# Fitting a minibinder to Immunity protein 10

How can a small protein grip a surface that is partly greasy and partly charged? The site on Immunity protein 10, from Actinomycetes, mixes nonpolar strand residues and glycines with acidic side chains and a pair of arginines. Covering it means burying the nonpolar parts without leaving charges short of water or partners.

Target sequence: MVVLEIREVGVEDESPLLMVGLAESTEGEGRDFVFQCDLRRNEYLPDSNWPEGDSYCVTNQAGMTNYGAVREVELRSDVLRVVFTAGAVRDLHLEDSEFEFRINSNEFDREEFRRCLRSIVTCGRPEYHPTLVEL

Starting binder, 94 residues: RKPRKWYVIRRGEFIIVLQRLEGGRIYVQILDLETGSTIVVIVPDVSNEEFIALVEAAKGVPLREFKEFVRRLYELPEEERPRVVREFIRRVAR

Computed backbone of the complex, before any changes:
Amino acid sequence: MVVLEIREVGVEDESPLLMVGLAESTEGEGRDFVFQCDLRRNEYLPDSNWPEGDSYCVTNQAGMTNYGAVREVELRSDVLRVVFTAGAVRDLHLEDSEFEFRINSNEFDREEFRRCLRSIVTCGRPEYHPTLVEL
Amino acid sequence: RKPRKWYVIRRGEFIIVLQRLEGGRIYVQILDLETGSTIVVIVPDVSNEEFIALVEAAKGVPLREFKEFVRRLYELPEEERPRVVREFIRRVAR
């Protein structure tokens, strides 16, 4: 299990785009994870470079991306536990599948975070949804 | 002055996402709400000052110009992208 101290949290609800960001550092170094989805129907144009238009994705600090990356997600108080899929571990170059994000940010709105993240991870194709969502 | 980690900017029927990545890299995304298409481009070697200028450009330049800029970045090899970002920033700052 990887434990990260999160110093910056972002929640952006610009429907149909939802985005939740977690970052270790406000200085631009360290690990970060951005969860995003497009809530529109899965009728996307084939010439875009976002080929999984009917799913959510996770992007890390290197810009690597995996679609349907979350197997389990749980929020308890200000601690977010995420178990990534094997594909996400490979594509995001993760050292483990299980992460614990300890949120220590004065801009953290837990209710808004919970709502947006739930909507993101349950966005799109059911086969990409996590097997456990406790948000 | 230090920029935020990410910015989400709504411009009519487009959403622009700009993020700072590790190692002086940035993430540039434009989402077309009418067609549902998106373009994502990574640009290396962008300073914080240049990133801030790019955020201001994304908020203020004519949308057609920003869309063409992103398309040009997408079509170029990664190593050419920083030069194009700097040229764009200088041009729109006048």

All structures and binding effects here are computed, not measured. Each trial alters the binder and is compared with the reference, the best design so far.

## Trial 1

Lysine in place of Gln19 and serine in place of Thr38 are predicted to diminish binding. Lys19 gains contact with target Val34 and Gln36, but Ser38 loses threonine's backbone pairing with target Asn49 and packing against Trp50. That loss may outweigh the gain.

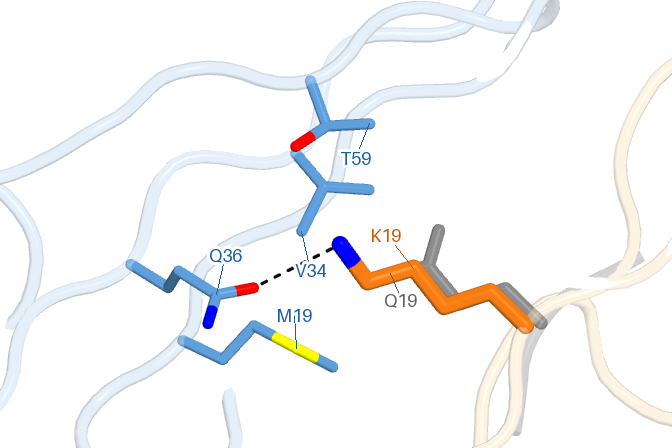
Lysine in place of Gln19 near target Met19, Val34 and Gln36, with the old side chain gray, the new orange and target residues blue. The close-ups each come from a single predicted structure, whose polar contacts are dashed; only those that persist from model to model count as bonds in the text.

## Trial 2

With methionine in place of Lys5, the modelled interaction gets stronger, and this becomes the reference. The loop residue trades a salt bridge with target Asp32 for packing against Glu8 and Gly28 and a backbone hydrogen bond to Glu8. Binder Trp6 also gains target Glu8 and Ala23, suggesting that an uncharged neighbour helps it settle.

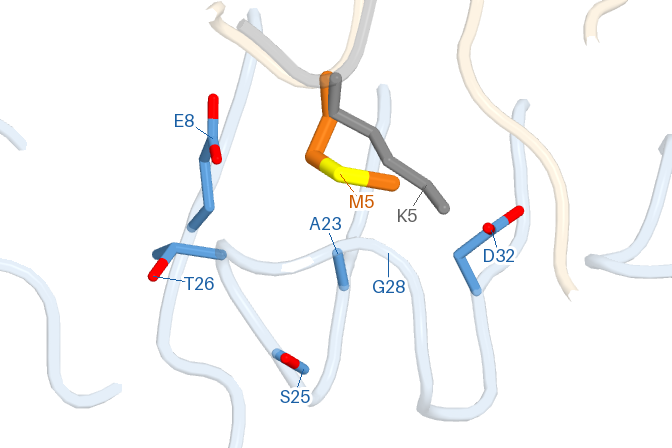
Methionine in place of Lys5, with target Glu8, Ala23, Gly28 and Asp32.

## Trial 3

Arginine in place of Gln29 and tyrosine in place of Asp32 weaken the modelled interaction. Arg29 keeps the hydrogen bond to target Gln36, and binder position 32 still only grazes target Arg40. The contacts leave the decline unexplained.

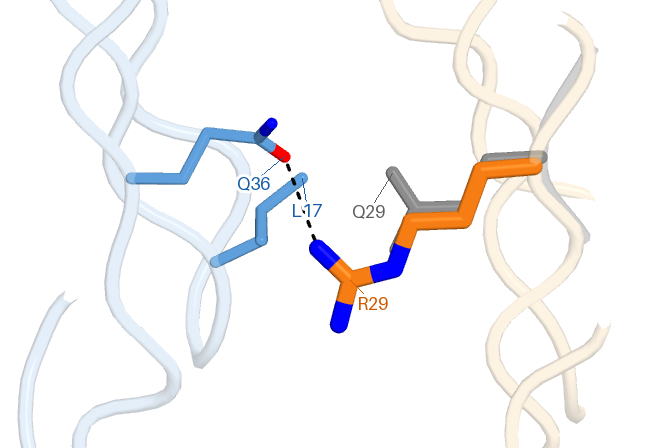
Arginine in place of Gln29, with target Leu17 and Gln36.

## Trial 4

Lysine in place of both Met5 and Gln19 is predicted to diminish binding sharply. Lys5 recovers the salt bridge to target Asp32 but loses target Glu8, while binder Trp6 loses target Glu8 and Val9. Lys19 touches target Val34 as glutamine does. Undoing trial 2 probably accounts for part of the drop.

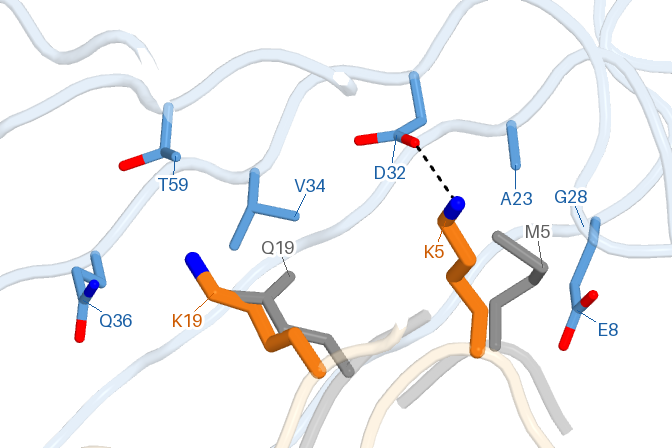
Lysine in place of Met5 and Gln19, with target Glu8, Asp32 and Val34.

## Trial 5

With phenylalanine in place of Pro3 and leucine in place of Arg10, the modelled interaction gets much weaker. No reliable pose emerges. Leucine cannot reproduce arginine's side-chain hydrogen bonding, and Arg10 bonds to the backbone of target Ser15. Pro3 has no lasting contact but may stiffen its loop, so either substitution could be responsible.

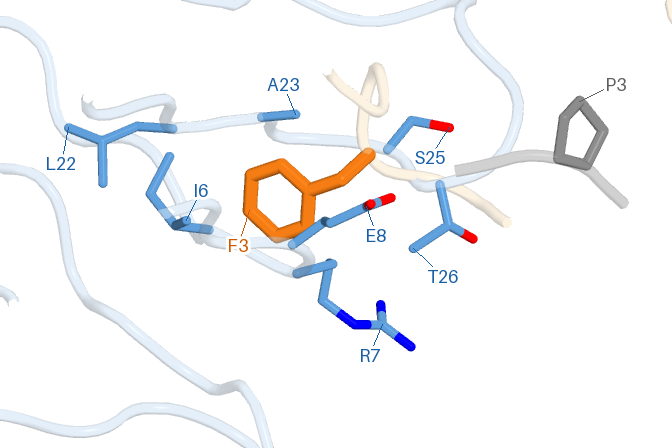
Phenylalanine in place of Pro3, overlaid on the reference pose near target Arg7, Glu8 and Thr26.

## Trial 6

Alanine in place of Glu22 leaves predicted binding about the same. Packing against target Ala62 goes, but the backbone pairing with target Gln61 survives. This strand position apparently works through its main chain.

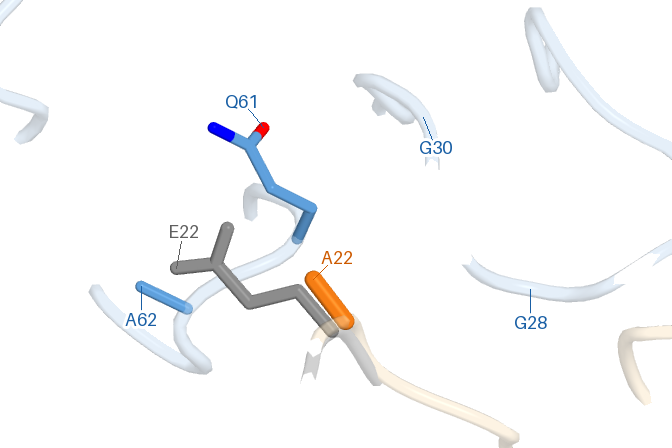
Alanine in place of Glu22, with target Gln61 and Ala62.

## Trial 7

Leucine in place of Gly23 and arginine in place of Asn48 are predicted to boost binding, and both carry forward. Arg48 reaches from the binder's first helix to form a salt bridge with target Glu27, which asparagine does not engage. Leu23 makes no lasting contact. The charge pair is the likelier cause, though it is not isolated.

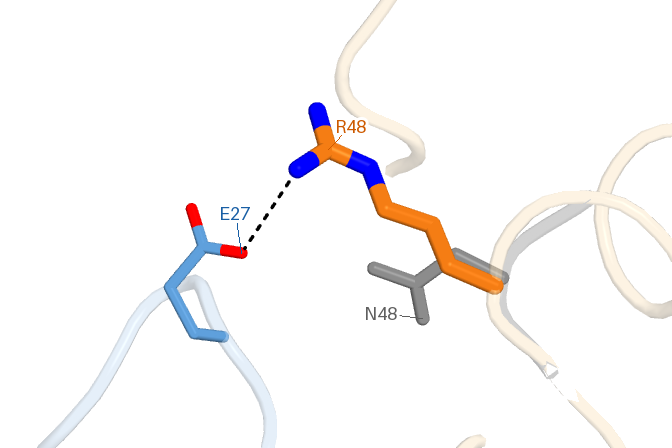
Arginine in place of Asn48, with target Glu27.

## Trial 8

With tyrosine in place of Lys2 and valine in place of Gly36, the modelled interaction hardly changes. Tyr2 gives up the hydrogen bond to target Thr26 and the salt bridge to Glu27, while Val36 rests against target Arg40. Lysine's contacts look dispensable here, perhaps because binder Arg48 also serves Glu27.

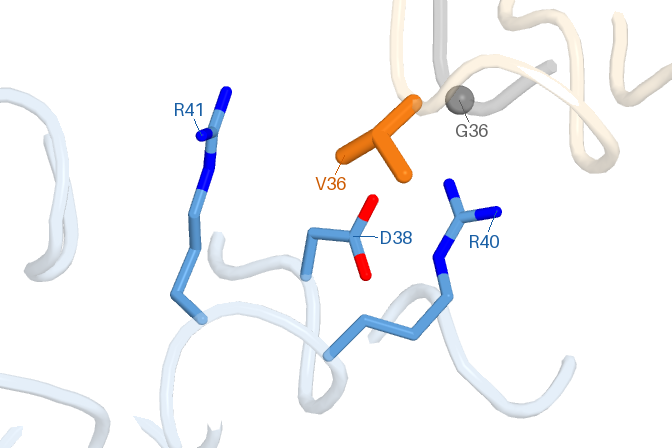
Valine in place of Gly36, with target Asp38, Arg40 and Arg41.

## Trial 9

Arginine in place of Gln19 and valine in place of Gly36 leave predicted binding level. Arg19 adds a salt bridge to target Asp32, packing against Val34 and a hydrogen bond to the Asn60 backbone. Val36 again meets target Arg40. The cost of stripping water from a charge may offset these gains.

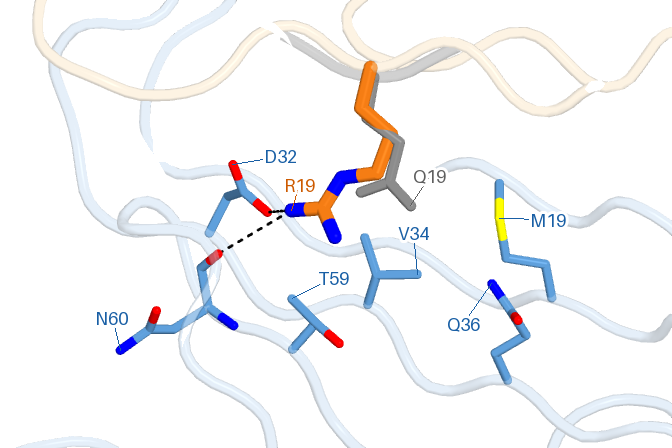
Arginine in place of Gln19, with target Asp32, Val34 and Asn60.

## Trial 10

Glycine in place of Arg4 and valine in place of Leu31 make the modelled interaction far weaker. The salt bridge to target Glu12 disappears, and binder Lys2 and Met5 lose their polar contacts, suggesting that glycine loosens the whole loop. Val31 loses only leucine's faint contact with target Asp38 and Arg40.

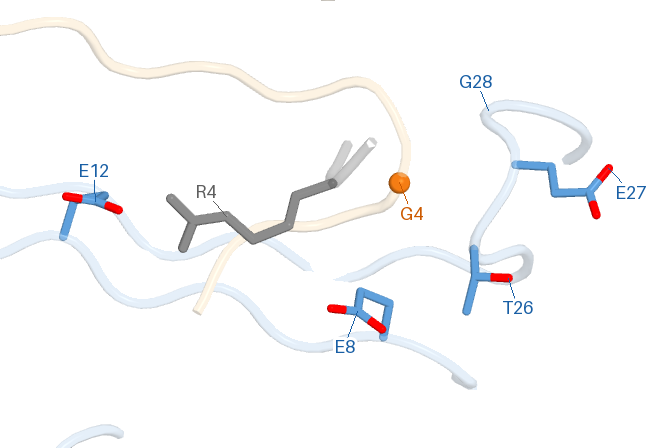
Glycine in place of Arg4, with target Glu8, Glu12 and Glu27.

## Trial 11

Glutamate in place of Arg20 and methionine in place of Leu21 are predicted to diminish binding greatly. The binder has no dependable pose. In the reference, Arg20 hydrogen-bonds to the backbone of target Thr26 and Glu27, and Leu21 lies against target Gln61 and Gly63. Glutamate cannot donate those bonds and may repel Glu27, though methionine's share is unknown.

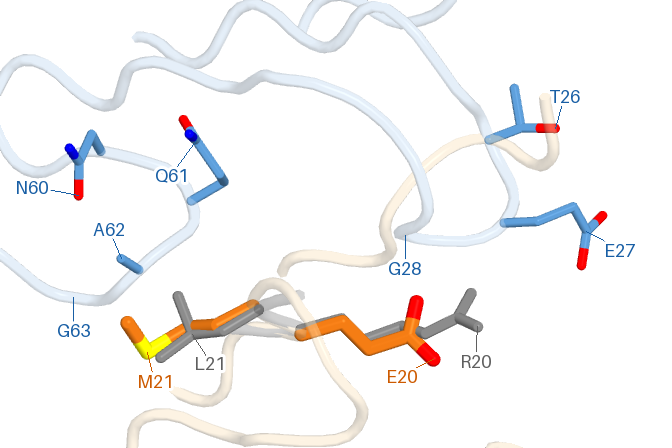
Glutamate in place of Arg20 and methionine in place of Leu21, overlaid on the reference pose near target Thr26, Glu27 and Gln61.

## Trial 12

The substitutions are alanine in place of Leu33 and tyrosine in place of Arg48, and the modelled interaction gets weaker. Ala33 preserves leucine's contacts with target Pro16 and Arg40. Tyr48 loses the salt bridge to target Glu27, as does binder Lys2, which points tentatively to that uncompensated acid.

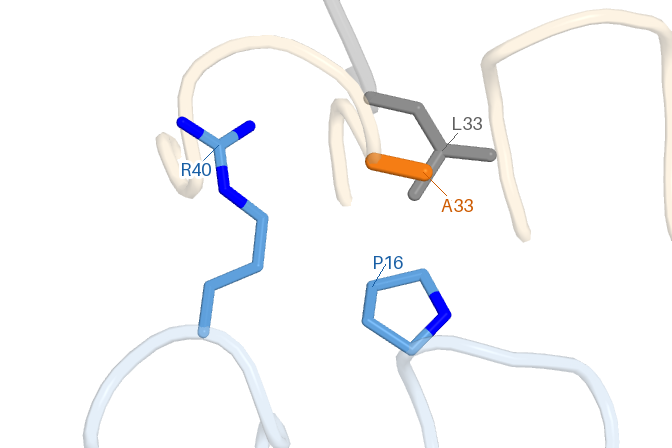
Alanine in place of Leu33, with target Pro16 and Arg40.

## Trial 13

Glutamate in place of Lys2 and tyrosine in place of Arg25 are predicted to diminish binding. Glu2 barely reaches target Thr26 and Glu27, and Tyr25 drops the hydrogen bond to the target Ala62 backbone. Since tyrosine is tolerated at position 2 in trial 8, charge repulsion or the loss of Arg25 seems likelier than the missing lysine.

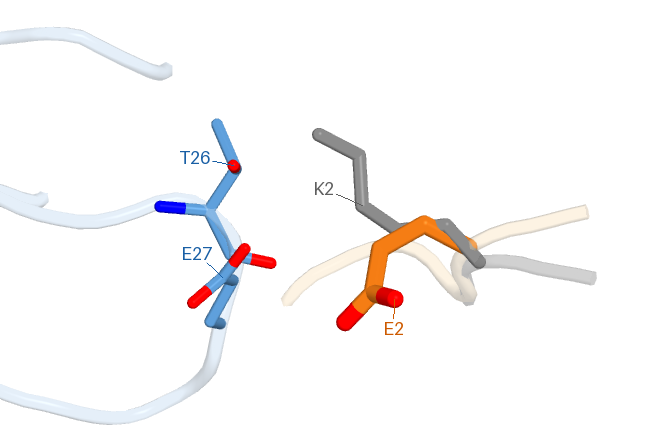
Glutamate in place of Lys2, with target Thr26 and Glu27.

## Trial 14

With alanine in place of Ile15 and methionine in place of Arg25, predicted binding falls. Alanine is too short to keep isoleucine's packing against target Glu14 and Leu17. Met25 touches target Ala62 without the hydrogen bond, and binder Gln29 releases target Gln36. Either substitution could contribute.

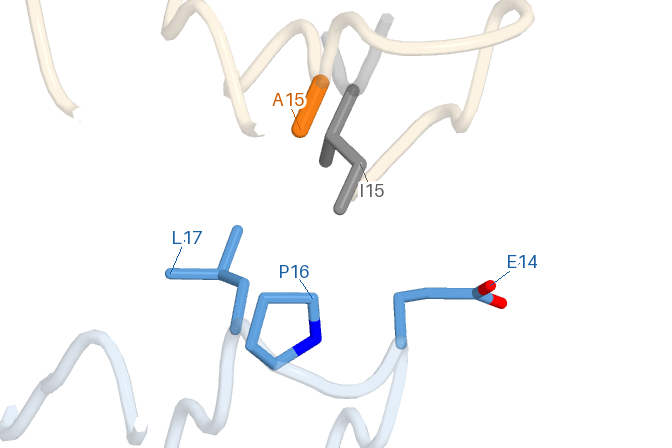
Alanine in place of Ile15, with target Glu14, Pro16 and Leu17.

## Trial 15

Valine in place of Gly36, alone, leaves the modelled interaction essentially unchanged. It turns a glancing contact with target Arg40 into packing, which apparently adds little.

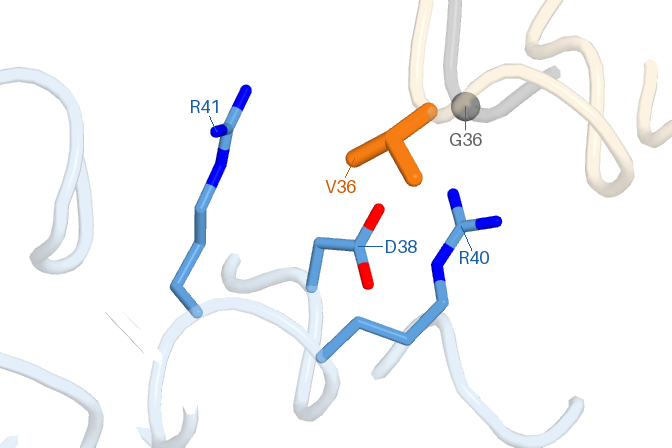
Valine in place of Gly36, with target Asp38, Arg40 and Arg41.

## Trial 16

Valine in place of both Leu31 and Gly36 is predicted to boost binding, giving a new reference. Both valines merely brush the target, but binder Asp32 gains a backbone hydrogen bond to target Arg40. Valine favors strands and may steady this hairpin. Given trial 15, Val31 appears to matter, possibly only alongside Val36.

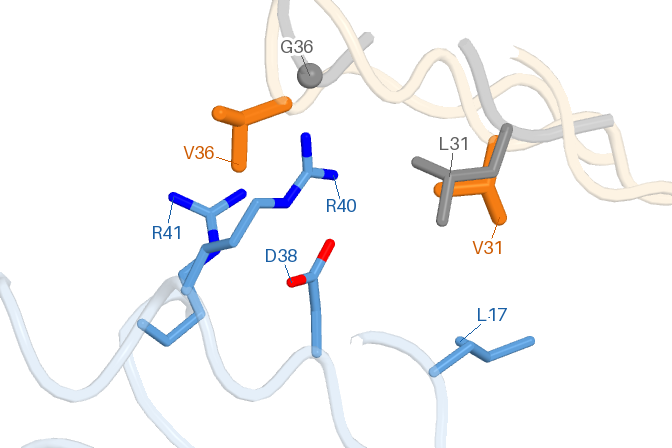
Valine in place of Leu31 and Gly36, with target Leu17, Asp38, Arg40 and Arg41.

## Trial 17

With tyrosine in place of Arg4 and phenylalanine in place of Trp6, the modelled interaction weakens greatly. Tyr4 exchanges the salt bridge to target Glu12 for a backbone hydrogen bond to Glu8. The smaller Phe6 keeps target Gly10, Met19 and Gly21 but shifts from Glu8, Val9, Leu22 and Ala23 toward Glu12 and Val34. Both changes plausibly unsettle the loop, where binder Lys2 also loses contacts.

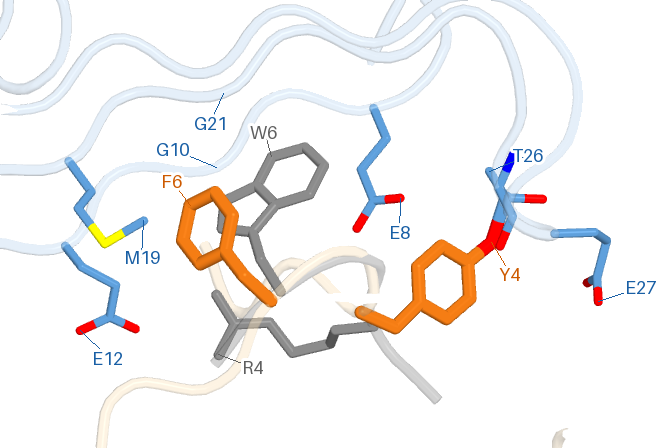
Tyrosine in place of Arg4 and phenylalanine in place of Trp6, with target Glu8, Glu12, Met19 and Gly21.

## Trial 18

Leucine in place of Val17 and glutamine in place of Glu34 have little effect on predicted binding. Binder positions 8 and 17 lose packing against target Met19, while binder Trp6 picks up target Val34, perhaps in compensation. Gln34 gives up only a marginal contact with target Arg40.

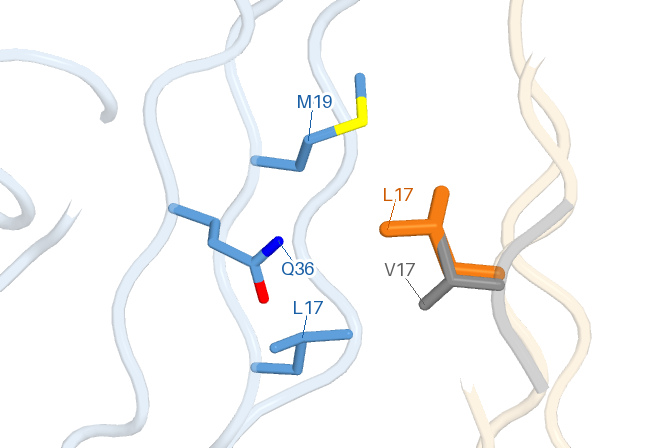
Leucine in place of Val17, with target Leu17, Met19 and Gln36.

## Trial 19

Alanine in place of Trp6 is predicted to diminish binding severely. No trustworthy pose remains. Tryptophan spans target Glu8 to Gly10, Met19, and Gly21 to Ala23. The glycines presumably leave room for a broad ring, a space that a methyl group cannot fill.

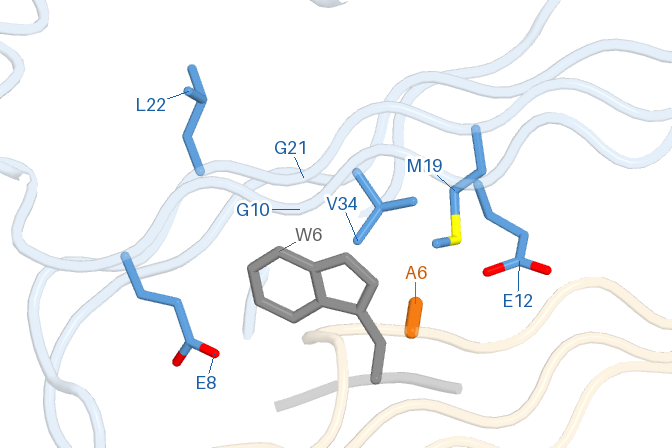
Alanine in place of Trp6, with target Gly10, Met19 and Gly21.

## The final design

The best design is the reference from trial 16, carrying Met5, Leu23, Val31, Val36 and Arg48. Its interface is confidently modelled, and it is predicted to bind far more strongly than the start.

Final sequence: RKPRMWYVIRRGEFIIVLQRLELGRIYVQIVDLETVSTIVVIVPDVSREEFIALVEAAKGVPLREFKEFVRRLYELPEEERPRVVREFIRRVAR

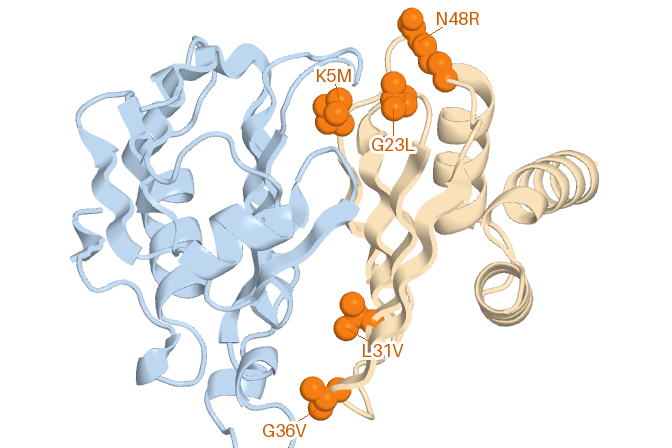
The final complex, with the target pale blue, the binder pale orange and side chains differing from the start as orange spheres.

## What the target wants

The predictions most clearly favor tryptophan at binder position 6, across the target's glycine-bearing strands, with methionine rather than lysine beside it at 5. On evidence from paired substitutions, they also favor arginines at 4 and 48, facing target Glu12 and Glu27, and at 10, 20 and 25, where they can bond to target backbone. Nonpolar bulk at 15 and 21 and valines together at 31 and 36 complete the pattern, while position 22 seems to need only its backbone.

The predictions discourage shrinking Trp6 and, less firmly, placing acids near target Glu27, glycine at binder position 4 or lysine at 19. Extra contacts alone do not guarantee stronger predicted binding.